# Reading the interface between a nanobody and Cas2

## The starting design

The target is the CRISPR-associated endoribonuclease Cas2 from Aquificota, and the binder is a 122-residue nanobody. All structures and outcomes described here are model predictions, not laboratory measurements.

Target sequence: MKYVVAYDISETPVRVKVSRLLSRYGFRIQLSVFYLPDISEAEVDALYRNIKKLVNPRTDRVFFYPIQQVDIFEGYPFESPEVLLL

Starting nanobody: QVQLVESGGGLVQAGGSLRLSCAASGLISSNDTLGWFRQAPGKEREFVAAILPEGRLSYADSVKGRFTISRDNSKNTQYLQMNSLKPEDTAVYYCAAQFDDDDDDDGVADYWGQGTQVTVSS

Computed backbone of the complex, before any changes:
């Protein structure tokens, strides 16, 4: 299964923990967006529950989008390593 | 700045094998995400395979059971072993790396190689 996970998390320690959890199953495609190219339903459920324990529902947003594929738009040239795909 | 250089591409008959290498000019740790992407003529670049920080391997459905990604940290090199090649595997193959910089949301530094051509004849 394929997912995109997008988040907006206020507290830096929480945001770092969430990005670490997501990195176990996929890679970052934008600052707060991960692509999970090969994940099971059970793993998504566990990931969701673990993230839910970390975030504050009054200030934070985390969305899981099941998808068929990601078309990678390269955006700006990669000659500057500090320029992220936006 | 890290440079990634792919090698090992070429012409091979369907059913054959190739091993791609991607050497990095900078240090790559076991905590970085490593991967391969490919782009066929007239198509967008697509995901092929990745090694994720805790050693999880991930593959596109079209290559599962045929391709194997691996790394040798002592040589700063990642590999893509491609077996049972098909004409639809014909593409330019790019290696990629994402550093986990542990800092806040400063972002992730993405590095791409220049690509190596793989052509699979029927």
């Amino acid at each position: 299964m394929k997912y995109v996970v997008a988040y907006d998390i206020s507290e830096t320690p929480v945001r770092v923990k969430v990005s670490r959890l997501l990195s176990r199953y996929g890679f970052r495609i934008q600052l707060s967006v991960f692509y999970l190219p090969d994940i099971s339903e059970a793993e998504v459920d566990a990931l969701y529950r673990n993230i839910k324990k970390l975030v504050n529902p009054r200030t934070d947003r985390v969305f899981f989008y099941p998808i068929q594929q990601v078309d990678i738009f390269e955006g700006y040239p990669f000659e500057s390593p500090e320029v992220l795909l936006l | 700045q890290v440079q990634l250089v792919e090698s090992g591409g070429g012409l091979v008959q369907a059913g054959g094998s190739l091993r791609l290498s991607c050497a990095a000019s900078g240090l790559i740790s076991s905590n970085d995400t490593l991967g391969w992407f490919r782009q066929a003529p007239g198509k967008e670049r697509e995901f092929v395979a990745a090694i994720l920080p805790e050693g999880r391997l991930s593959y596109a459905d079209s290559v599962k059971g045929r391709f194997t990604i691996s790394r040798d940290n002592s040589k700063n090199t990642q590999y893509l072993q491609m077996n049972s090649l098909k004409p639809e595997d014909t593409a330019v193959y790019y290696c990629a790396a994402q550093f986990d910089d542990d800092d806040d949301d400063d972002g992730v530094a993405d590095y791409w190689g220049q690509g190596t051509q793989v052509t699979v004849s029927s």

Residues are numbered sequentially along each chain, not by an antibody scheme.

The nanobody sits with its framework Phe37 and Phe47 against the target's Phe27, which lies in a strand. Its CDR2 loop covers target residues Ser23 to Gly26, at the end of a helix, and reaches Asp38 and Glu43. The acidic CDR3 loop forms salt bridges with the target's Arg15 and Arg20 and packs against its Arg28.

## T33Y+R56I

The binder's Thr33, in CDR1, only grazes the target's Phe27. Arg56, in CDR2, packs on target Tyr25, hydrogen-bonds to the Asp38 backbone and forms a salt bridge with Glu43.

This candidate is predicted to weaken binding severely, and no reliable pose emerges. Isoleucine cannot make arginine's polar contacts, though the bulky tyrosine may also contribute.

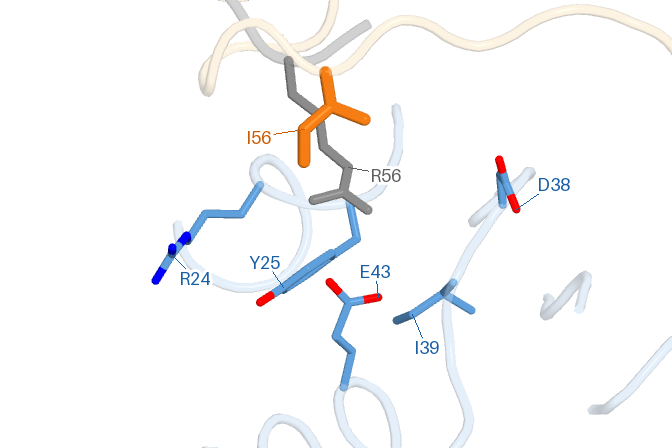
R56I near the target's Tyr25, Asp38 and Glu43, with the old side chain gray, the new one orange and target residues blue. Dashes in these pictures mark polar contacts in a single prediction; the discussion ignores those that don't recur across predictions.

## S58D+Y59F

In CDR2, Ser58 brushes the target's Pro37 and Asp38, and Tyr59 has marginal contact with Asp38.

The pair greatly underperforms the starting design in silico. Its placement is uncertain, but repulsion between the new aspartate and target Asp38 is a plausible cause.

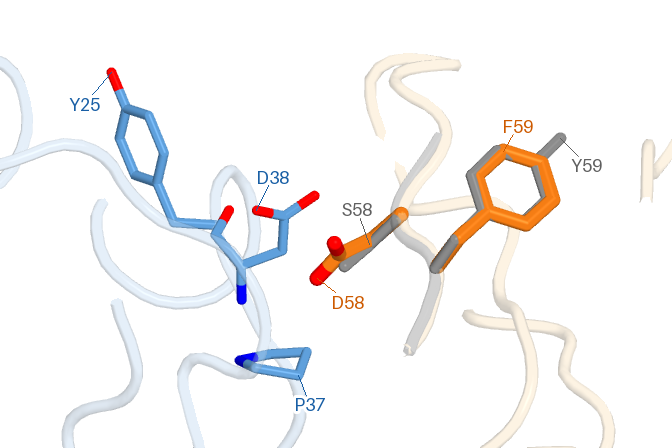
S58D+Y59F with the target's Tyr25, Pro37 and Asp38.

## T33P+D106G

The binder's Thr33 lies at the edge of the target's Phe27, and CDR3 Asp106 just reaches target Leu31.

Together the edits are predicted to be damaging, and the complex cannot be modelled with confidence. Such faint starting contacts do not explain the loss.

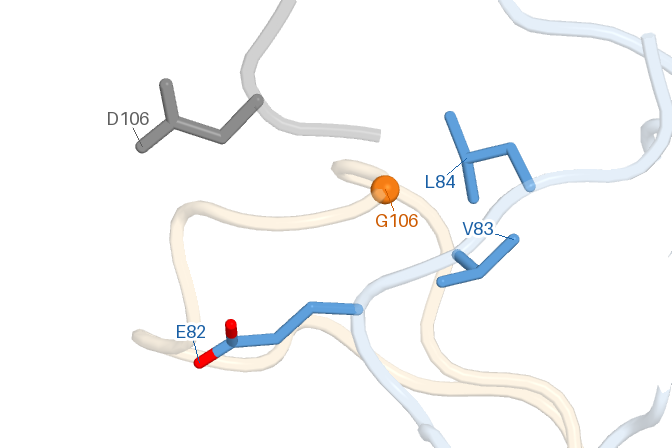
D106G with the target's Glu82, Val83 and Leu84.

## L52F+P53D

Both positions are in CDR2. Leu52 rests on the target's Arg24, Tyr25 and Gly26, and Pro53 on its Ser23.

This candidate is predicted to strengthen binding and becomes the best design so far. The pose shifts, and Phe52 keeps leucine's contacts while reaching target Phe27 and Pro37. Asp53 packs on target Ser23 and Arg24 and makes a backbone-to-backbone hydrogen bond with Ser23. The binder's Thr33 and Ala50 also settle onto Phe27, although its Asp61 and Asp102 lose salt bridges. The larger ring probably fills the hydrophobic patch better, and replacing proline frees a backbone NH, so either edit could help.

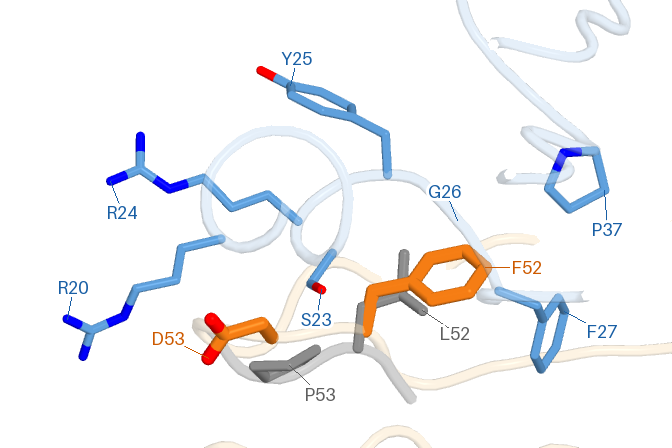
L52F+P53D with the target's Ser23 to Phe27 and Pro37.

## F52Y+Q98A

The binder's Phe52 spans target Arg24 to Phe27 and Pro37. Gln98, in CDR3, packs on target Phe27 and hydrogen-bonds to the Arg28 backbone.

The variant underperforms the best design so far in silico. In a shifted pose, Tyr52 loses target Gly26 and Pro37, while Ala98 makes no lasting contact. The added hydroxyl may fit poorly, but losing glutamine's hydrogen bond could matter as much.

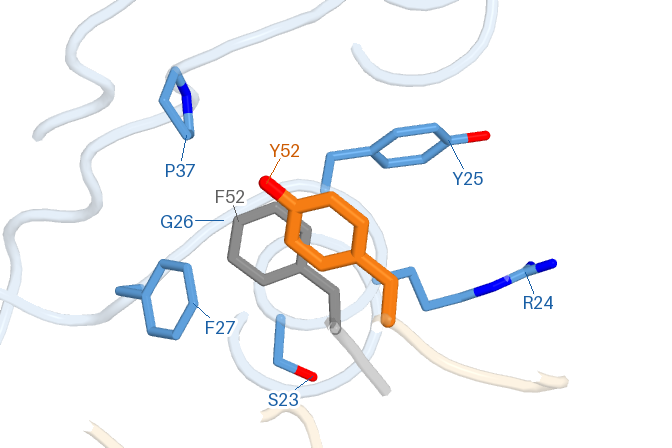
F52Y with the target's Ser23 to Phe27 and Pro37.

## D53S+R56S

The binder's Asp53 lies against target Ser23 and Arg24, while Arg56 engages target Tyr25, Asp38 and Glu43.

These edits are predicted to weaken binding. The pose moves, and Ser53 and Ser56 hydrogen-bond to the target backbone at Ser23 and Arg24, respectively. All of arginine's former contacts disappear, probably because serine is too short and lacks its charge.

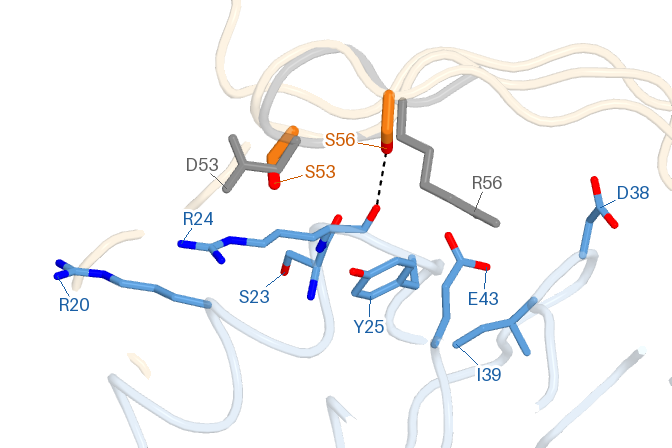
D53S+R56S with the target's Ser23, Arg24, Tyr25, Asp38 and Glu43.

## R56W+D105T

The binder's Arg56 forms a salt bridge with target Glu43, besides contacting Tyr25 and Asp38. CDR3 Asp105 pairs with target Arg15.

The combination is predicted to be damaging and yields no dependable pose. Both edits remove a salt bridge. Tryptophan offers a broad packing surface, but that may be a poor substitute for a positive charge beside an acidic patch.

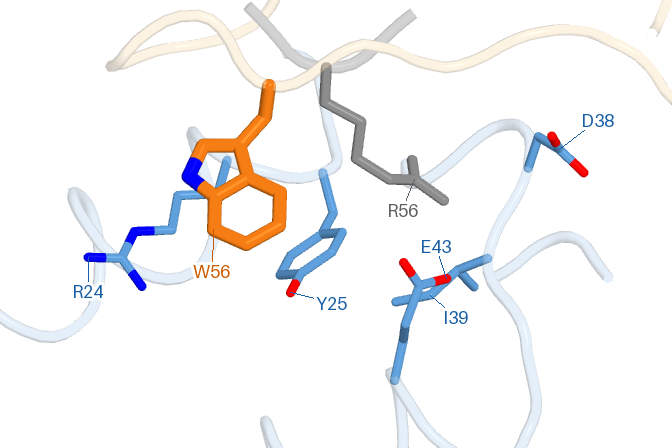
R56W with the target's Tyr25, Asp38 and Glu43.

## F52T+D106E

The binder's Phe52 covers the target patch around Tyr25 and Phe27, whereas Asp106 hardly meets target Leu31.

In silico, this candidate underperforms. With the pose shifted, Glu106 gains hydrogen bonds to target Tyr7, Ser19 and Ser32 and a salt bridge with Arg15. Thr52, however, only skims target Arg24. The new polar contacts apparently fail to repay the lost aromatic packing, perhaps because polar groups must give up water to make them.

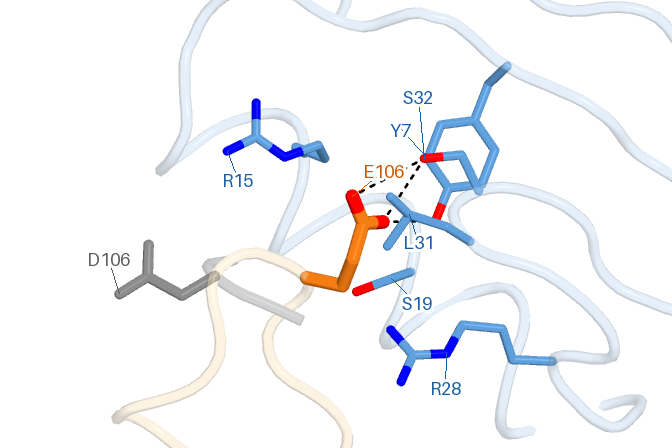
D106E with the target's Tyr7, Arg15, Ser19 and Ser32.

## E54W+D105Q

Glu54, in CDR2, packs on the target's Arg24 and forms a salt bridge with it. The binder's Asp105 pairs with target Arg15.

Weaker binding is predicted. The pose shifts, Trp54 finds no stable partner, and Gln105 only brushes target Arg15 and Leu31. The binder's Asp104 picks up Arg15, but the edits seem to surrender salt bridges without supplying packing in return.

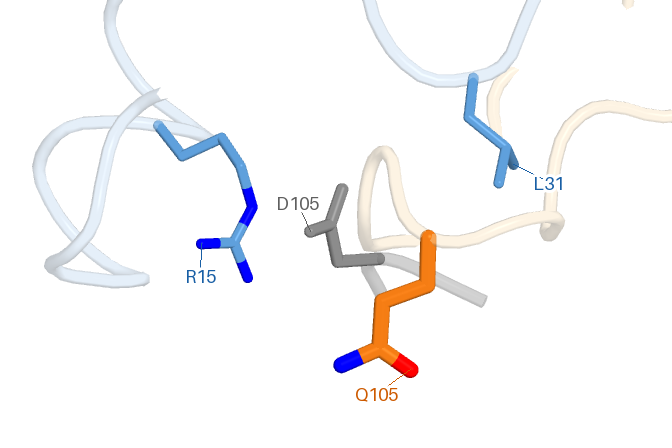
D105Q with the target's Arg15 and Leu31.

## F52K+D103L

The binder's Phe52 packs on target Arg24 to Phe27 and Pro37. Asp103, in CDR3, has no consistent target contact.

This pair is predicted to be highly damaging, leaving the pose unresolved. Lysine is the likelier cause, since it would bring a positive charge to a largely hydrophobic patch beside target Arg24.

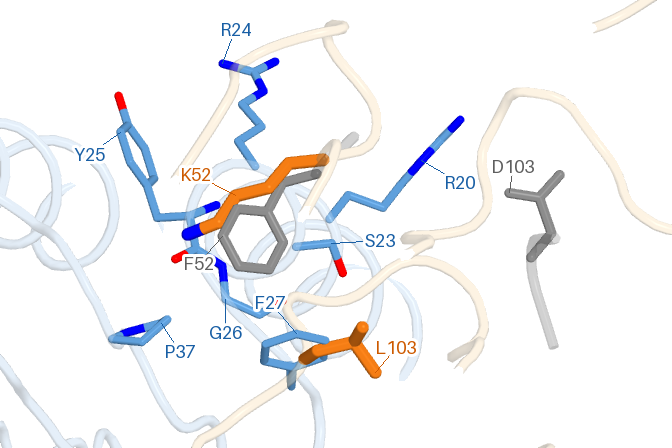
F52K+D103L with the target's Arg24 to Phe27 and Pro37.

## T33P+D105Y

In the best design so far, Thr33 packs on the target's Phe27 and Asp105 forms a salt bridge with its Arg15.

The candidate outperforms that design in silico, and both edits are carried forward. Pro33 packs on target Ser23 and Phe27. Tyr105 lies against target Arg15 and hydrogen-bonds to it through its own backbone. As the pose shifts, the binder's Asp53 lets go of Ser23, Gln98 hydrogen-bonds to it instead, and Asp104 and Asp106 engage target Arg28 and Tyr7, respectively.

Aromatic rings suit arginine's flat side chain, which may explain why tyrosine fares better than threonine or glutamine did. T33P appeared earlier with a different partner and background, so its own contribution remains unclear.

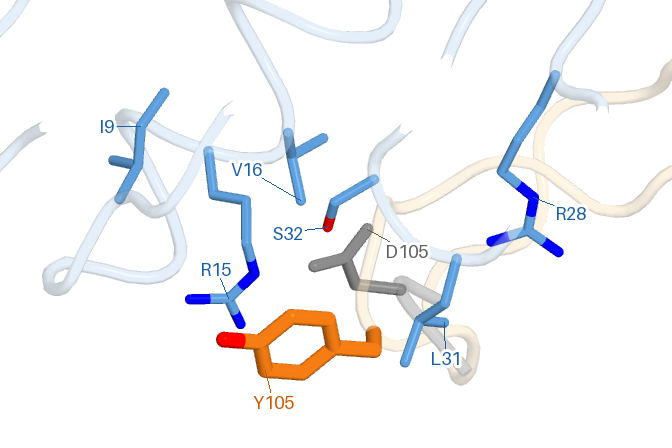
D105Y with the target's Arg15, Val16, Arg28 and Leu31.

## D100E+D106I

In CDR3, Asp100 forms a salt bridge with the target's Arg20. Asp106 now hydrogen-bonds to target Tyr7, Ser19 and Ser32 and pairs with Arg28.

The edits are predicted to weaken binding sharply. In the altered pose, Glu100 pairs with target Arg28 instead of Arg20, and Ile106 holds no steady contact. Isoleucine cannot sustain the polar network, and the longer glutamate may also unsettle the loop.

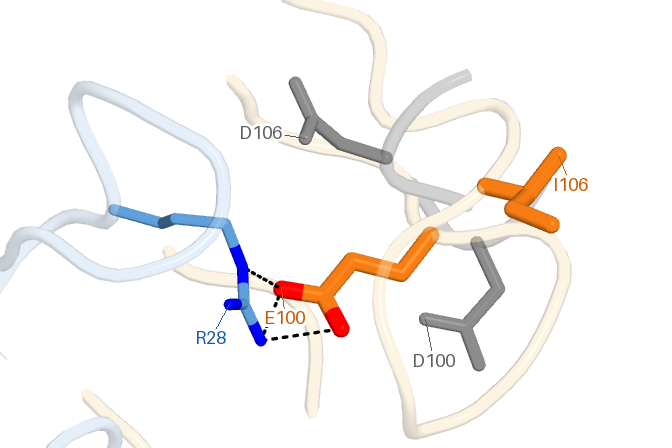
D100E+D106I with the target's Arg28.

## F52Y+Y105F

The binder's Phe52 sits on the patch around target Phe27, and Tyr105 rests against target Arg15. One ring gains a hydroxyl and the other loses one.

This candidate underperforms by a wide margin in silico and has no trustworthy pose. The rings appear not to be interchangeable, though the fault cannot be assigned to either edit.

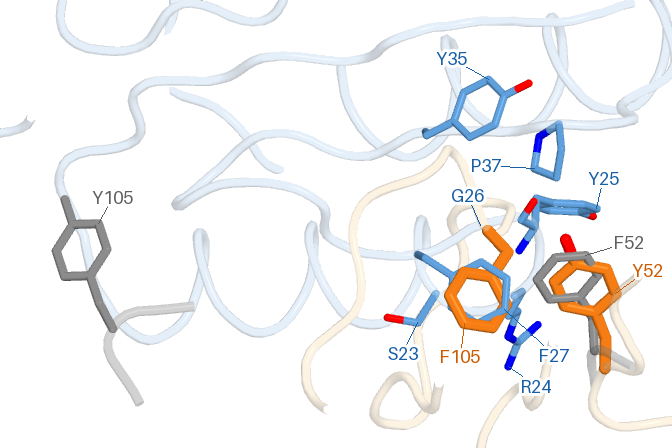
F52Y+Y105F with the target's Arg24 to Phe27, Tyr35 and Pro37.

## G55D+D110L

Gly55, in CDR2, makes no persistent target contact. Asp110, in CDR3, forms a salt bridge with the target's Arg28.

The pair is predicted to be advantageous and joins the best design so far. Asp55 also stays clear of the target, while Leu110 packs on target Phe27 and Ile29. Extending the hydrophobic contact probably accounts for the gain, and the lost salt bridge may be dispensable because the binder's Asp104 and Asp106 still pair with Arg28. An indirect effect of Asp55 remains possible.

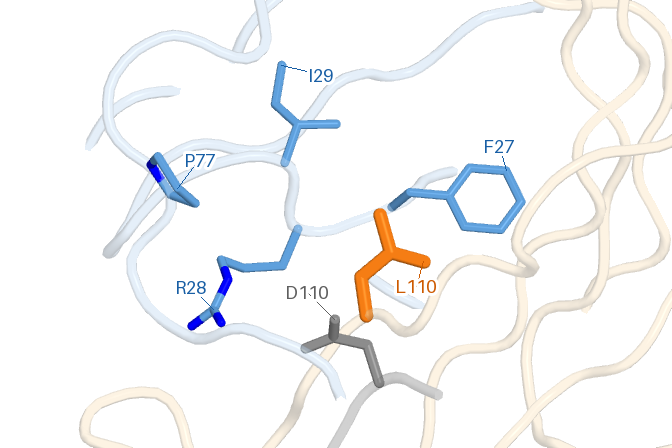
D110L with the target's Phe27, Arg28 and Ile29.

## E54K+F99V

The binder's Glu54 now has only slight contact with target Arg24, and CDR3 Phe99 has no regular partner on the target.

These edits are predicted to be tolerated, with essentially no change, and are not kept. Neither new residue makes a steady contact, although Leu110 slips off target Ile29. Both positions seem peripheral in this pose.

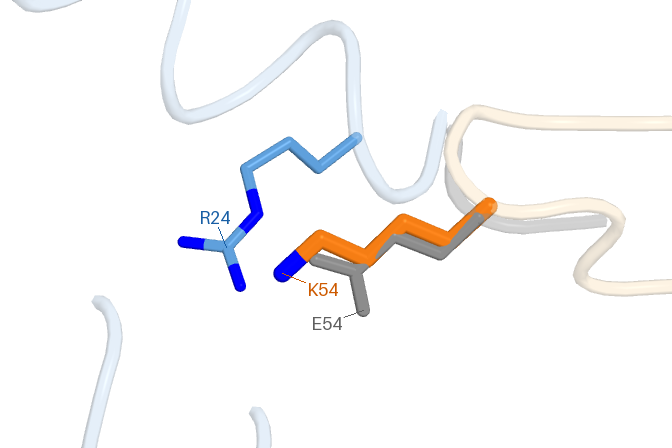
E54K with the target's Arg24.

## G35Y+S58K

Gly35, in CDR1, lightly touches the target's Phe27, and the binder's Ser58 packs on target Asp38.

A large loss of binding is predicted. Tyr35 packs on target Phe27, and Lys58 gains a salt bridge with target Glu43. Yet the pose shifts, pulling the binder's Pro33 off Ser23 and Phe27 and bringing its Arg56 close to the like-charged target Arg24. The added bulk probably displaces an interface that already fits closely.

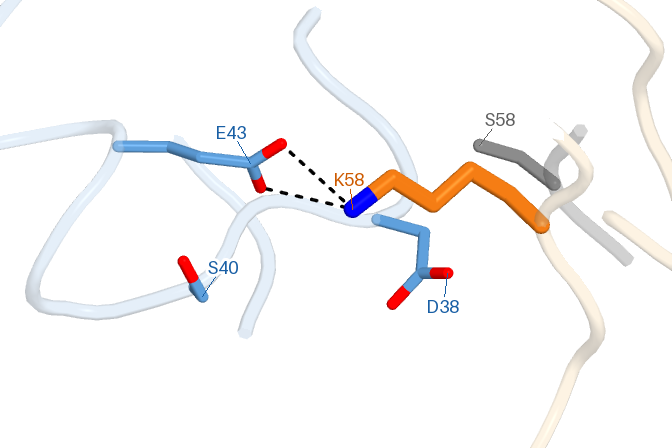
S58K with the target's Asp38, Ser40 and Glu43.

## D100E+Y105F

The binder's Asp100 pairs with target Arg20. Tyr105 packs on target Arg15 and Leu31, with a backbone hydrogen bond to Arg15.

The variant strongly underperforms in silico. The pose changes, Glu100 loses steady contact, Phe105 moves to target Val16, and the binder's Asp104 releases target Arg28. These conservative edits may disturb the seating of CDR3. Both also appeared in earlier poor candidates, but neither is tested alone.

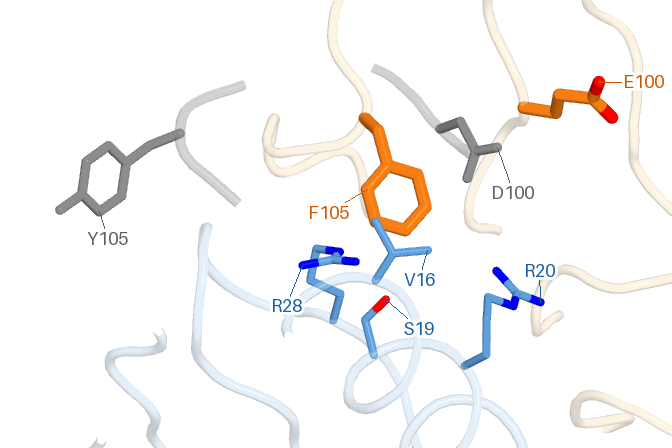
D100E+Y105F with the target's Val16, Ser19, Arg20 and Arg28.

## P33N+G107Y

The binder's Pro33 packs on target Ser23 and Phe27, while CDR3 Gly107 grazes target Val16 and Arg20.

This combination is predicted to be severely damaging. Asn33 hydrogen-bonds to the target backbone at Ser23 and Gly26, and Tyr107 packs on target Leu31. In the shifted pose, however, the binder's Gln98 loses Ser23 and its Asp61 approaches the like-charged target Asp38. Replacing proline and glycine may change loop shapes at a cost the new contacts cannot cover.

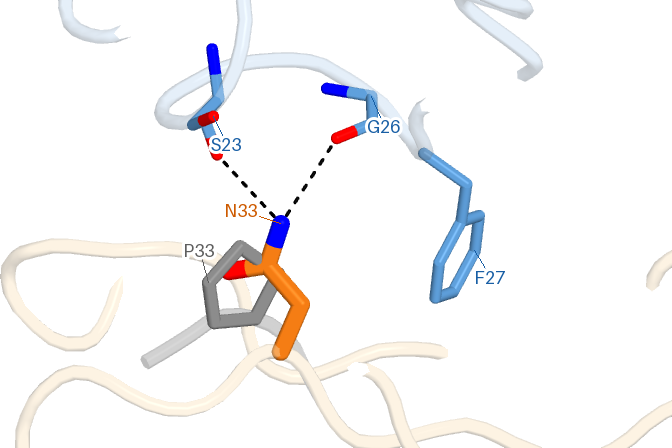
P33N with the target's Ser23, Gly26 and Phe27.

## The final design

The best design overall carries T33P+L52F+P53D+G55D+D105Y+D110L. It far outperforms the start in silico, although its predicted interface is only moderately confident.

Final nanobody: QVQLVESGGGLVQAGGSLRLSCAASGLISSNDPLGWFRQAPGKEREFVAAIFDEDRLSYADSVKGRFTISRDNSKNTQYLQMNSLKPEDTAVYYCAAQFDDDDDYDGVALYWGQGTQVTVSS

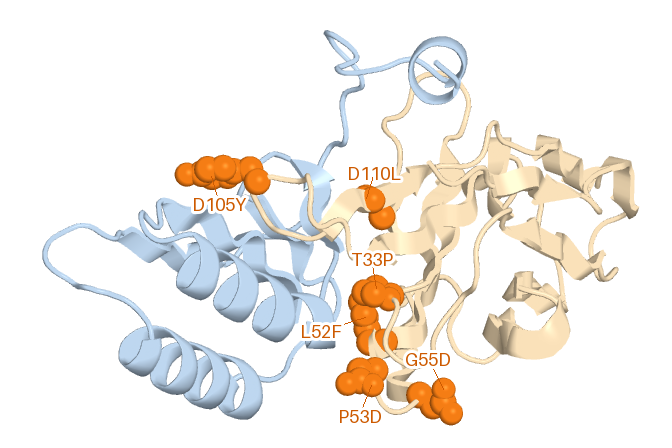
The final complex, with the target pale blue, the binder pale orange and side chains that differ from the start as orange spheres.

## What this target wants from a binder

The predictions favor close hydrophobic packing around the target's Phe27, supplied by the binder's Pro33, Phe37, Ala50, Phe52 and Leu110. Phenylalanine is preferred at position 52, where it also reaches target Tyr25 and Pro37.

Around that core, they favor the binder's Arg56 against target Asp38 and Glu43, and Tyr105 against target Arg15. Gln98 supplies hydrogen bonds, while short acidic side chains at binder positions 100, 104 and 106 meet target Arg20 and Arg28. Asp106 also bonds to target Tyr7 and Ser32.

The predictions disfavor replacing the binder's Arg56, putting polar or charged residues at 52, lengthening Asp100, stripping Tyr105 of its hydroxyl, and adding bulk or charge at the small residues 35, 58 and 107. Because all edits come in pairs, these preferences are inferences. Across the candidates, a new contact appears useful only when the rest of the interface can accommodate it.